The binder covers a patch of helices and loops on a response regulator receiver domain-containing protein from Acidimicrobiaceae. The patch mixes greasy side chains and exposed backbone with charged groups, many of them arginines. Every structure and every judgment about binding here comes from computation, not measurement.

The target sequence, which may be one domain of the protein: MIVSDSTETRAEIASHLSLIEVQIIEVASGKDVRSYVERHEPDLVISDMQVGSMGGYAIVMDLRLEESGGRQGHTPVLLLLDRRADVFLARRCRAEGYLVKPISGIRLRKAVAALLEGRTFEDSAFRPIETSAR

The starting binder: QQLLPEDEGYTKEEAKEVFEMMVEEFYELYENWKKSKDKKEKRRYKELMKAEFKDIVDFAKEFGMEYLYEEELRELFRYLQ

This is the structural model for those sequences.
């Protein structure tokens, strides 16, 4: 499932994924994601962090509420990030992976493969600081 | 304790940016609540607002920002009523 309010972004991501055998569902609005996941039961959600009506942080929180309530199985989320603050939010909401824009097809396919196998993916372009808080 | 999004150059100003982003998401959920025509959807957006508020409060406590943003946190709480 691809979530972005940008038609160009959805088309770019879908093009990168055309090289692998996946079924694609496009969602243009963040507020619609939970209902689409409930209906279609996708194996993975790929979402912009900044998407209209409901950002990626809230999308993950919404899906996790359904999972903790026993109403859905676990749906891994890959977030597409623009800023450093987005990395912190991606980790705090416990998204399974993130990629920093601009997105390369190679990195996207690696991240998708990892998340479909139940692994996580953190983009090497933004690595979390390993030092302790002071 | 959880870690800040610390990279070289991360500051208290960046923690404020994260706080402000979380508050913006809260108000976006509130707008969805206002626009929602379905009672199940409205109840769901309220649940998300409560979860986001808890996260915002927890973040503020973790970074010693609770008193600095006391009025903002009270305002968000009113929206949960």
């Amino acid at each position: 499932m691809i979530v972005s309010d940008s038609t160009e972004t959805r088309a770019e991501i879908a093009s990168h994924l055309s090289l692998i055998e996946v079924q694609i569902i496009e969602v243009a609005s963040g507020k619609d994601v939970r209902s689409y996941v409930e209906r279609h039961e996708p194996d993975l959600v790929i979402s912009d962090m900044q998407v209209g009506s409901m950002g990626g942080y809230a999308i993950v929180m919404d899906l996790r509420l359904e999972e903790s309530g026993g109403r859905q199985g676990h749906t891994p989320v890959l977030l597409l990030l623009d800023r450093r603050a987005d990395v912190f939010l991606a980790r705090r909401c416990r998204a399974e992976g993130y990629l920093v824009k601009p997105i390369s097809g190679i990195r996207l396919r690696k991240a998708v493969a990892a998340l479909l196998e139940g692994r996580t993916f953190e983009d090497s372009a933004f690595r979390p600081i390993e030092t302790s808080a002071r | 304790q959880q870690l800040l999004p610390e990279d070289e150059g991360y500051t208290k100003e960046e923690a404020k940016e994260v706080f402000e982003m979380m508050v913006e998401e809260f108000y976006e959920l509130y707008e969805n609540w206002k626009k929602s025509k379905d009672k199940k959807e409205k109840r769901r957006y309220k649940e998300l607002m409560k979860a986001e508020f808890k996260d915002i409060v927890d973040f503020a406590k973790e970074f010693g920002m609770e008193y600095l943003y006391e009025e903002e946190l009270r305002e968000l709480f009113r929206y949960l009523q």

At the outset, the binder's first helix runs from the target's Ala85, Phe88 and Leu89, past Tyr57, to a loop bearing Ser53 and Met54. Its second helix lies against the target's Met61, Asp62 and Leu65 and extends to Arg92. Each mutant carries one or more swaps in the binder and is compared with the incumbent, the best design so far.

What does Leu48Phe do in the second helix? Predicted binding is greatly reduced. The binder's Leu48 rests against the target's Met61, Asp62 and Leu65, and with phenylalanine there the complex cannot be modelled with confidence. Both residues are hydrophobic, so the likely trouble is shape: a broad, rigid ring may not fit where a branched chain does.

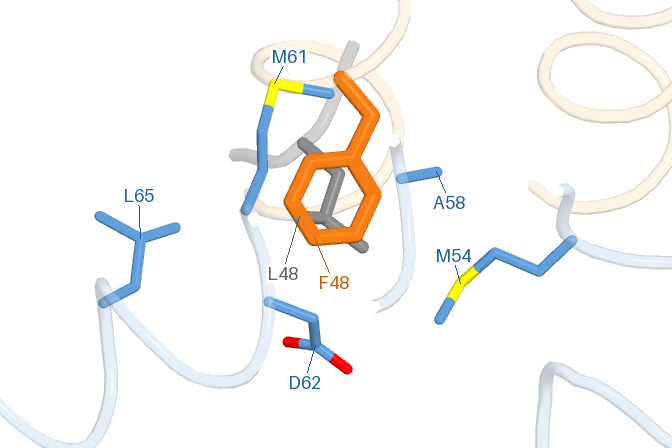
Leu48Phe beside the target's Met61, Asp62 and Leu65, with the old side chain in gray, the new one in orange and target residues in blue. The close-ups each come from a single predicted structure, whose polar contacts are dashed; the text counts only contacts that most of the models share.

How does Asp7Gly, in the N-terminal loop, compare? It scores about level with the starting design. Neither residue holds a lasting contact with the target. Elsewhere, the binder's Glu14 meets the target's Phe88, while its Glu17 loses a salt bridge to Arg83 and its Leu48 leaves Leu65, with no clear net effect.

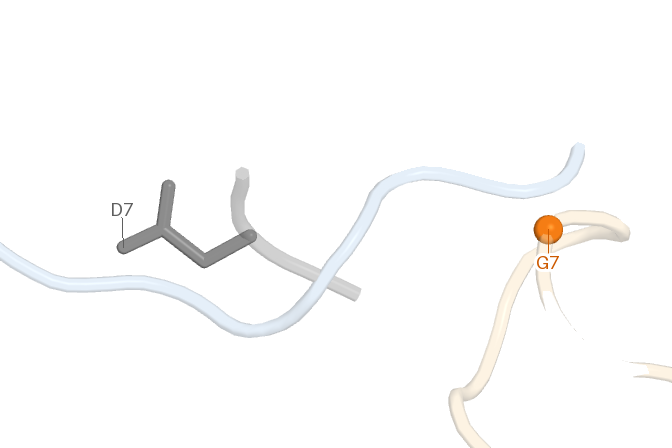
Asp7Gly, with no target residue near enough to draw.

Does Leu4Met, earlier in that loop, make a difference? Predicted binding is essentially unchanged. One greasy side chain replaces another, and neither settles on the target. The binder's Arg44 and Ala51 lose touch with the target's Arg34 and Met61, respectively, at no evident cost.

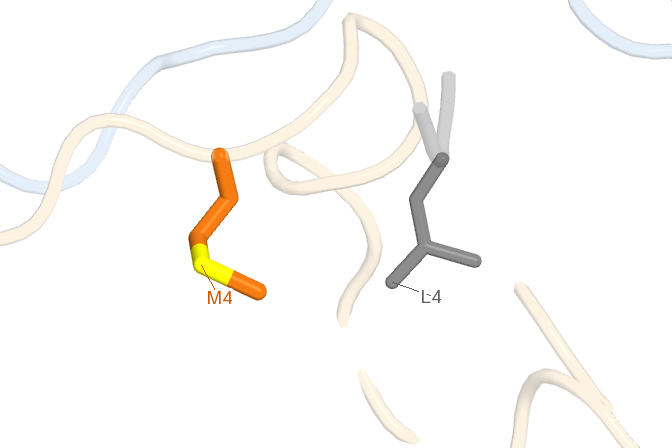
Leu4Met, with no target residue in range.

What about Leu48Gln? This mutant is expected to be a much weaker binder, and it has no reliable placement on the target. Glutamine is close to leucine in size but brings a polar amide toward the target's Met61 and Leu65. Taken with the phenylalanine result, this suggests that the site needs both a nonpolar surface and a leucine-like shape.

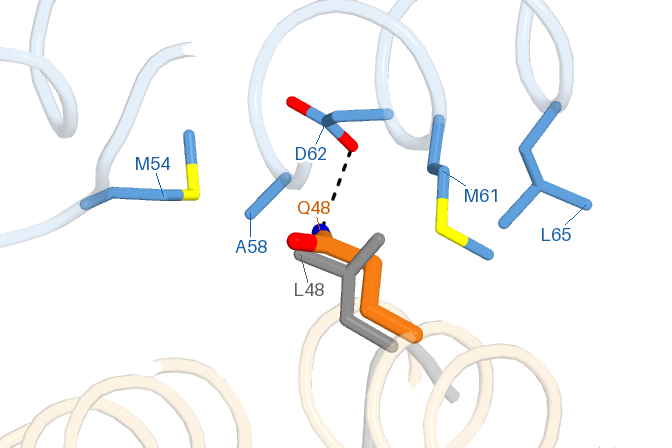
Leu48Gln near the target's Met61, Asp62 and Leu65.

How do Asp7Thr, Asn32Leu and Glu62Val fare together? The combination is computed to be about neutral, so the starting design stays. At binder position 32, a hydrogen bond to the backbone of the target's Ser53 gives way to packing against Lys31, Ser53 and Met54. Val62 cannot keep the salt bridge to the target's Arg92, which pairs with the binder's Asp58 instead and loses contact with its Phe59. Position 7 stays free of the target. Gains and losses may be cancelling, but this mutant alone cannot separate them.

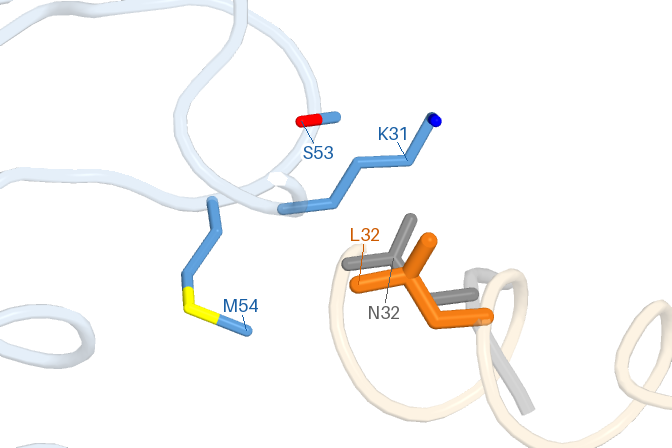
Asn32Leu with the target's Lys31, Ser53 and Met54.

What follows from Gln2Ser? Predicted binding stays about where it was. This position at the tip of the binder's loop has no stable contact before or after, so shortening its polar side chain presumably matters little to the target.

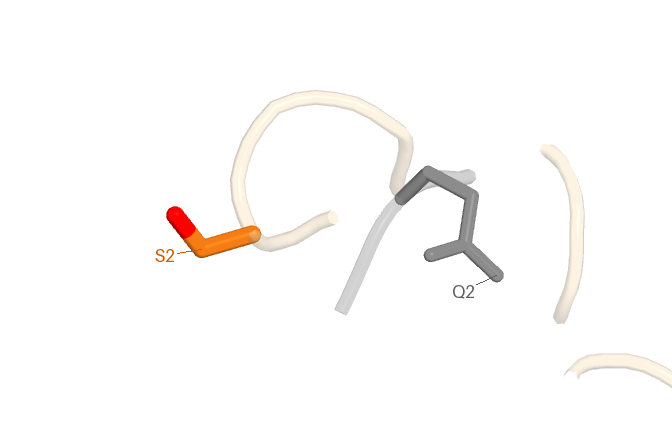
Gln2Ser, with no target residue close enough to show.

And from Glu6Asp? The mutant scores much like the incumbent. The swap keeps the negative charge on a shorter side chain, and neither acid finds a regular partner on the target.

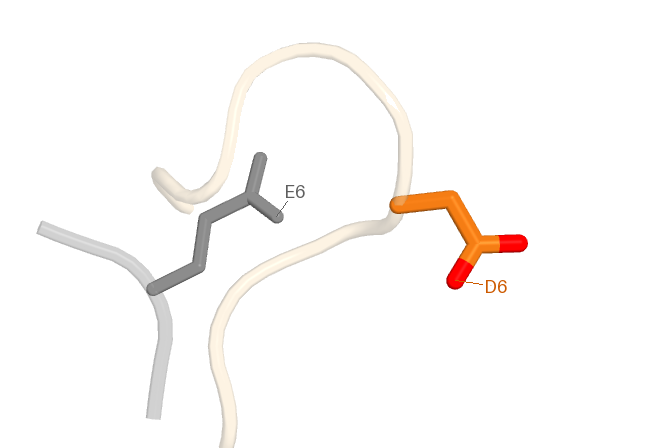
Glu6Asp, with no target residue nearby to draw.

What happens when Pro5Glu, Tyr10Glu and Arg44Trp are combined? The modelled interface deteriorates sharply, leaving no trustworthy pose. In the incumbent, the binder's Arg44 forms salt bridges with the target's Asp62 and Glu66, hydrogen-bonds to the Asp62 backbone and lies against Leu65, despite the like charges of Arg34 and Arg71 nearby. Tryptophan cannot supply that charge pairing, which makes it a plausible culprit. However, the binder's Tyr10 had been resting on the target's Arg84, and removing Pro5 may loosen the loop, so the blame cannot be assigned.

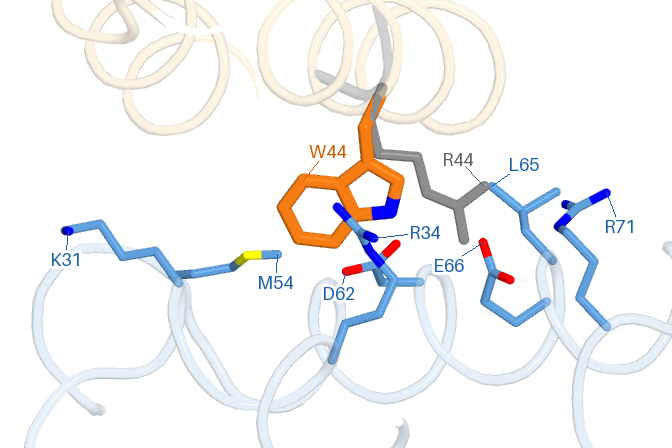
Arg44Trp among the target's Arg34, Asp62, Leu65, Glu66 and Arg71.

What is the effect of Glu6Ala? It is computed to be neutral. The glutamate had no persistent contact, and the alanine only grazes the target's Thr131. The charge at this position appears dispensable.

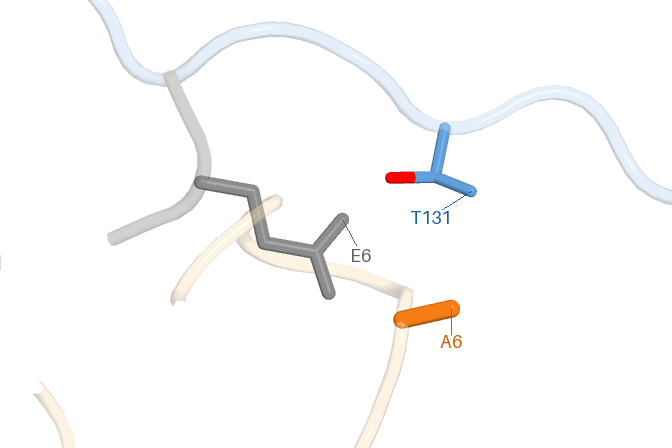
Glu6Ala and the target's Thr131.

How does Glu6Met behave at the same spot? Again, predicted binding hardly changes. The methionine does reach the target's Phe88, a chemically suitable partner, but a contact made from a presumably mobile loop may be worth little. Acidic, small and greasy residues all serve about equally here.

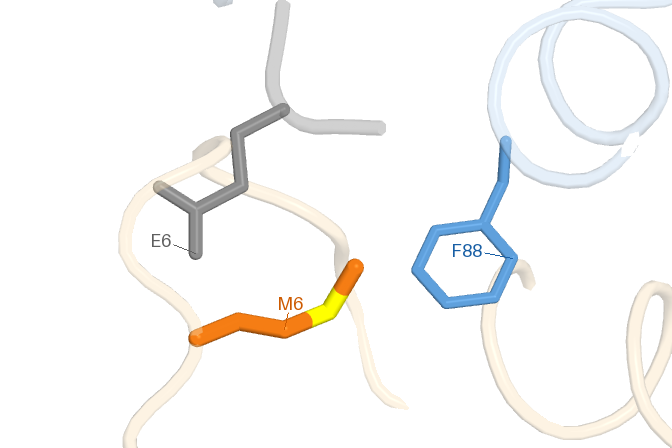
Glu6Met and the target's Phe88.

What does Asn32Leu do on its own? Predicted binding is improved, and this mutant becomes the incumbent. Asparagine's hydrogen bond to the backbone of the target's Ser53 is replaced by leucine's packing on Lys31, Ser53 and Met54, although the binder's Glu28 draws away from Ser53. Covering the methionine and the hydrocarbon stem of the lysine seems worth more than a polar bond that water could also provide. In the earlier triple mutant, Asp7Thr, Glu62Val or both apparently masked this gain.

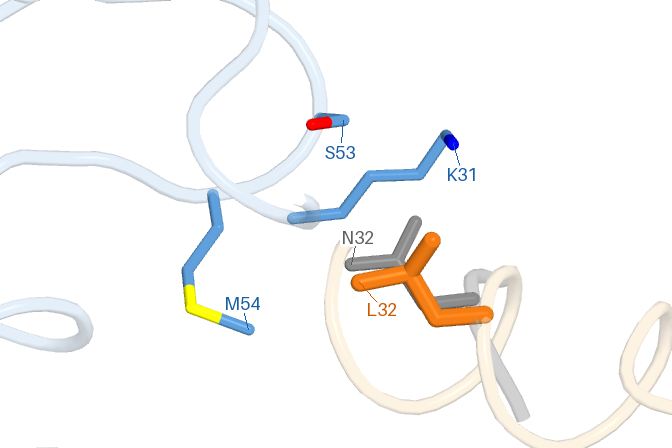
Asn32Leu next to the target's Lys31, Ser53 and Met54.

With Leu32 in place, how does Glu25Arg fare? It is computed to be strongly unfavorable, and no dependable complex emerges. The binder's Glu25 lies against the target's Tyr57, where a loop turns into a helix, and in the starting design it also bonded to the backbone of Ala58. Helix starts expose backbone NH groups that welcome a carboxylate. Arginine is longer, positive and a hydrogen-bond donor, so it probably suits this niche poorly.

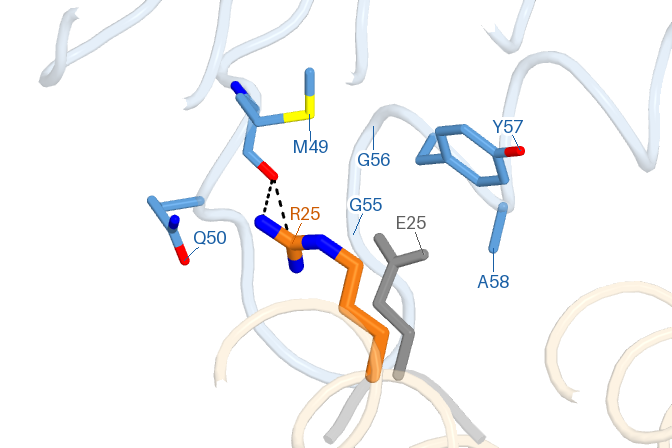
Glu25Arg near the target's Gly55, Gly56, Tyr57 and Ala58.

Does Glu8Asp alter the picture? The mutant scores roughly level with the incumbent. The binder's Glu8 has a salt bridge to the target's Arg91 and a backbone hydrogen bond to Arg84, whereas the shorter aspartate merely brushes Pro128. The binder's Ala51 also slips off Met61. The lost polar links may count for little because they are exposed to water.

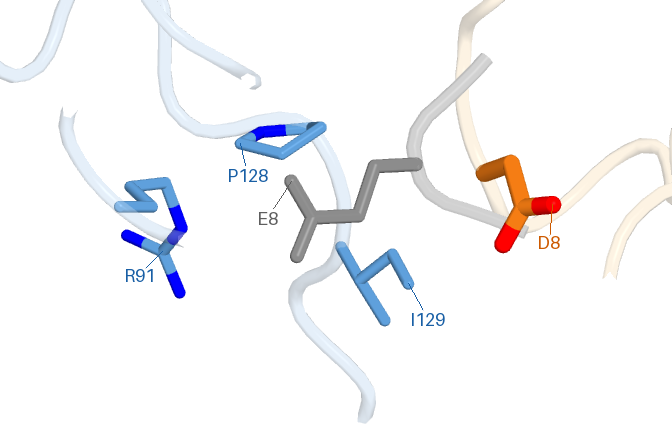
Glu8Asp with the target's Arg91, Pro128 and Ile129.

What comes of Glu52Met in the second helix? The modelled interface improves, and the swap is carried forward with Leu32. The glutamate sat against the target's Tyr57 and Met61 with no salt bridge to offset its charge. Methionine keeps those neighbors and adds Ala58, and its flexible, nonpolar chain is probably the better match for all three. Nearby, the binder's Glu25 moves from Tyr57 to the target's Gly55, packing against it and hydrogen-bonding to its backbone.

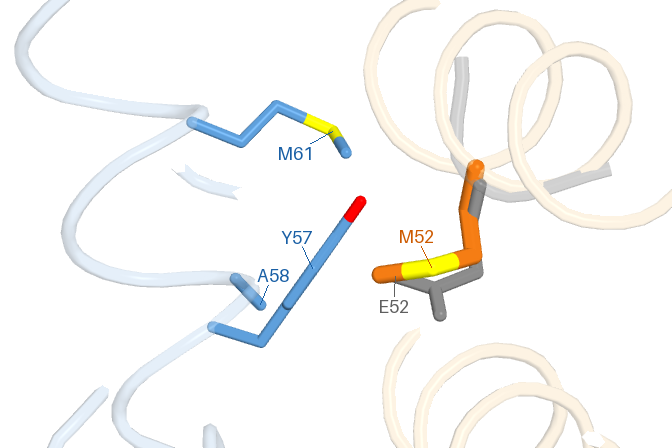
Glu52Met against the target's Tyr57, Ala58 and Met61.

How does the trio of Glu14Arg, Glu28Lys and Glu62Asp compare? This mutant is expected to be a stronger binder and takes over as incumbent with all three swaps. The binder's Glu28 only skimmed the target's loop, but Lys28 lies along Ser53 and Met54 and hydrogen-bonds to the backbone of Val51. Arg14 gives up a salt bridge with the target's Arg84, now a like-charged neighbor, yet packs against Ala85 and Phe88. The binder's Asp62 preserves the salt bridge to Arg92.

The binder also shifts: its Asp55 settles against the target's Tyr57, its Gly9 and Tyr10 leave Arg84, and its Phe59 leaves Phe88. The new packing may outweigh the charge repulsion, but no single swap can be credited.

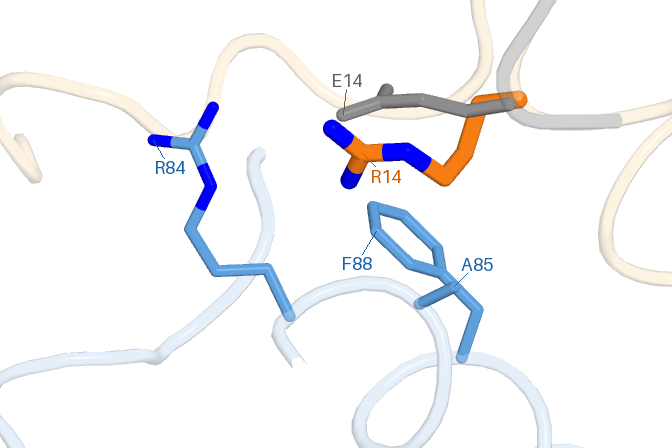
Glu14Arg beside the target's Arg84, Ala85 and Phe88.

What results from Val18Ile, Glu25Ala and Lys28Phe? The mutant scores far below the incumbent and yields no convincing pose. Alanine and phenylalanine cannot make the hydrogen bonds that the binder's Glu25 and Lys28 form with the target's backbone at Gly55 and Val51. Isoleucine also adds bulk where Val18 meets the target's Phe88 and Leu89. Any of these could contribute, though the outcome agrees with Glu25Arg in suggesting that the carboxylate matters.

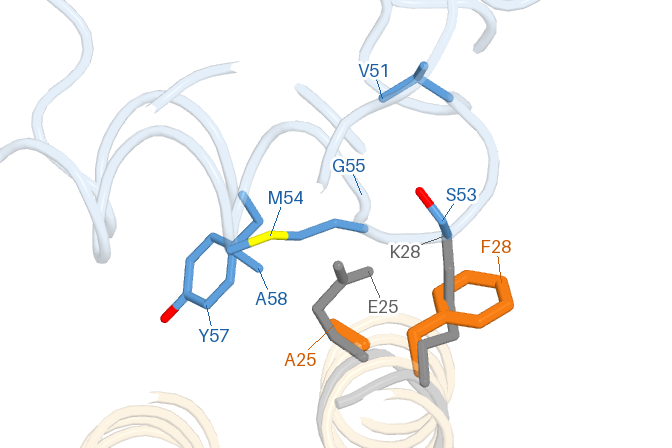
Lys28Phe and Glu25Ala near the target's Val51, Ser53, Met54, Gly55 and Tyr57.

And from Tyr10Arg, Leu32Ala and Phe63Ser? Predicted binding is reduced. The binder's Tyr10 now rests on the target's Phe88 and Thr131, and arginine keeps neither contact. Ala32 scarcely reaches Ser53, abandoning leucine's cover of Lys31 and Met54, while Ser63 loses a faint touch on Arg92. The pose moves, and the binder's Arg14, Glu25 and Leu48 lose packing on Ala85, Gly55 and Leu65, respectively. Lost nonpolar surface is a reasonable explanation, though each swap's share is unknown.

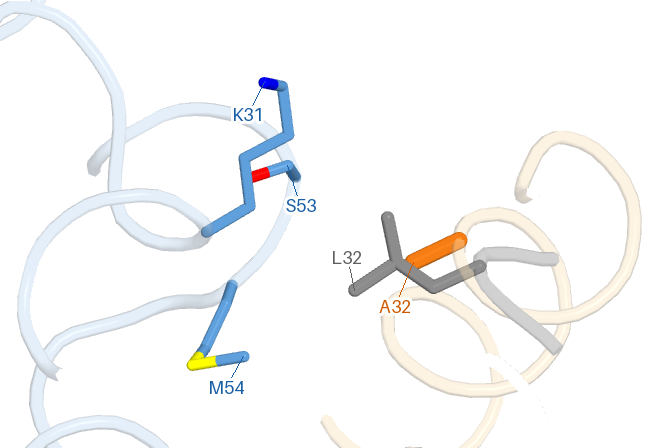
Leu32Ala with the target's Lys31, Ser53 and Met54.

Does Glu17Gln change anything? The swap is computed to be about neutral and is not kept. Glutamine lies against the target's Ala85 just as glutamate does, so this contact seems not to need a charge. The binder's Asp55 stops packing on Tyr57 without an obvious penalty.

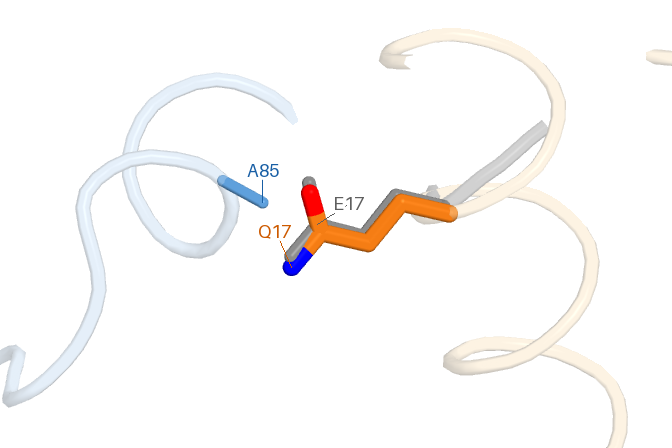
Glu17Gln and the target's Ala85.

How does Met22Leu fare? Predicted binding is about the same, and the incumbent stands. Both side chains touch the target's Tyr57 and Leu89, suggesting that either medium-sized hydrophobic residue can fill this space.

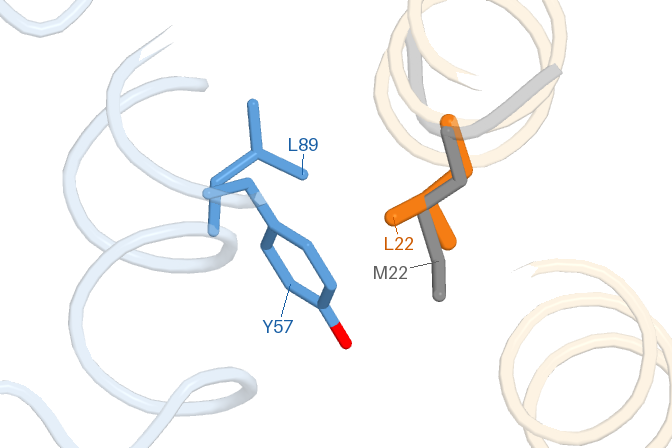
Met22Leu with the target's Tyr57 and Leu89.

The best design overall carries Glu14Arg, Glu28Lys, Asn32Leu, Glu52Met and Glu62Asp. It scores far above the starting binder, and its interface is predicted with confidence.

Its sequence: QQLLPEDEGYTKERAKEVFEMMVEEFYKLYELWKKSKDKKEKRRYKELMKAMFKDIVDFAKDFGMEYLYEEELRELFRYLQ

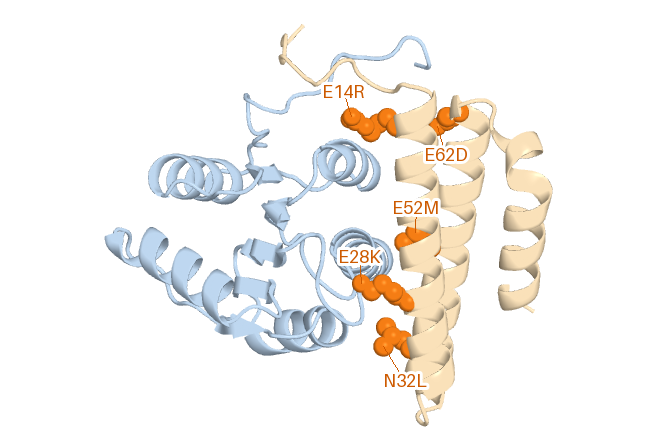
The whole final complex, with the target in pale blue, the binder in pale orange and the side chains that differ from the start as orange spheres.

On this target, the predictions favor well-fitted nonpolar side chains along both binder helices. The clearest cases are leucine at 48 against the target's Met61 and Leu65, methionine at 52 against Tyr57, Ala58 and Met61, and leucine at 32 over Lys31 and Met54. The binder's Val18, Met21 and Met22 cover the target's Leu89 and its surroundings, with leucine serving equally at 22.

Among polar residues, the predictions favor keeping the binder's Glu25 by the target's Gly55 backbone. Support is less direct for Lys28 at the Val51 backbone, Arg44 between the target's Asp62 and Glu66, an acid at binder position 62 facing Arg92, and Arg14 and Tyr10 on Phe88, since these change only alongside other swaps.

The predictions argue against an aromatic ring or an amide at binder position 48, arginine at 25, and combinations that strip away the backbone hydrogen bonds or the nonpolar cover. The swaps tried at positions 2 to 8 of the binder's loop show no computed benefit, even when they add a contact.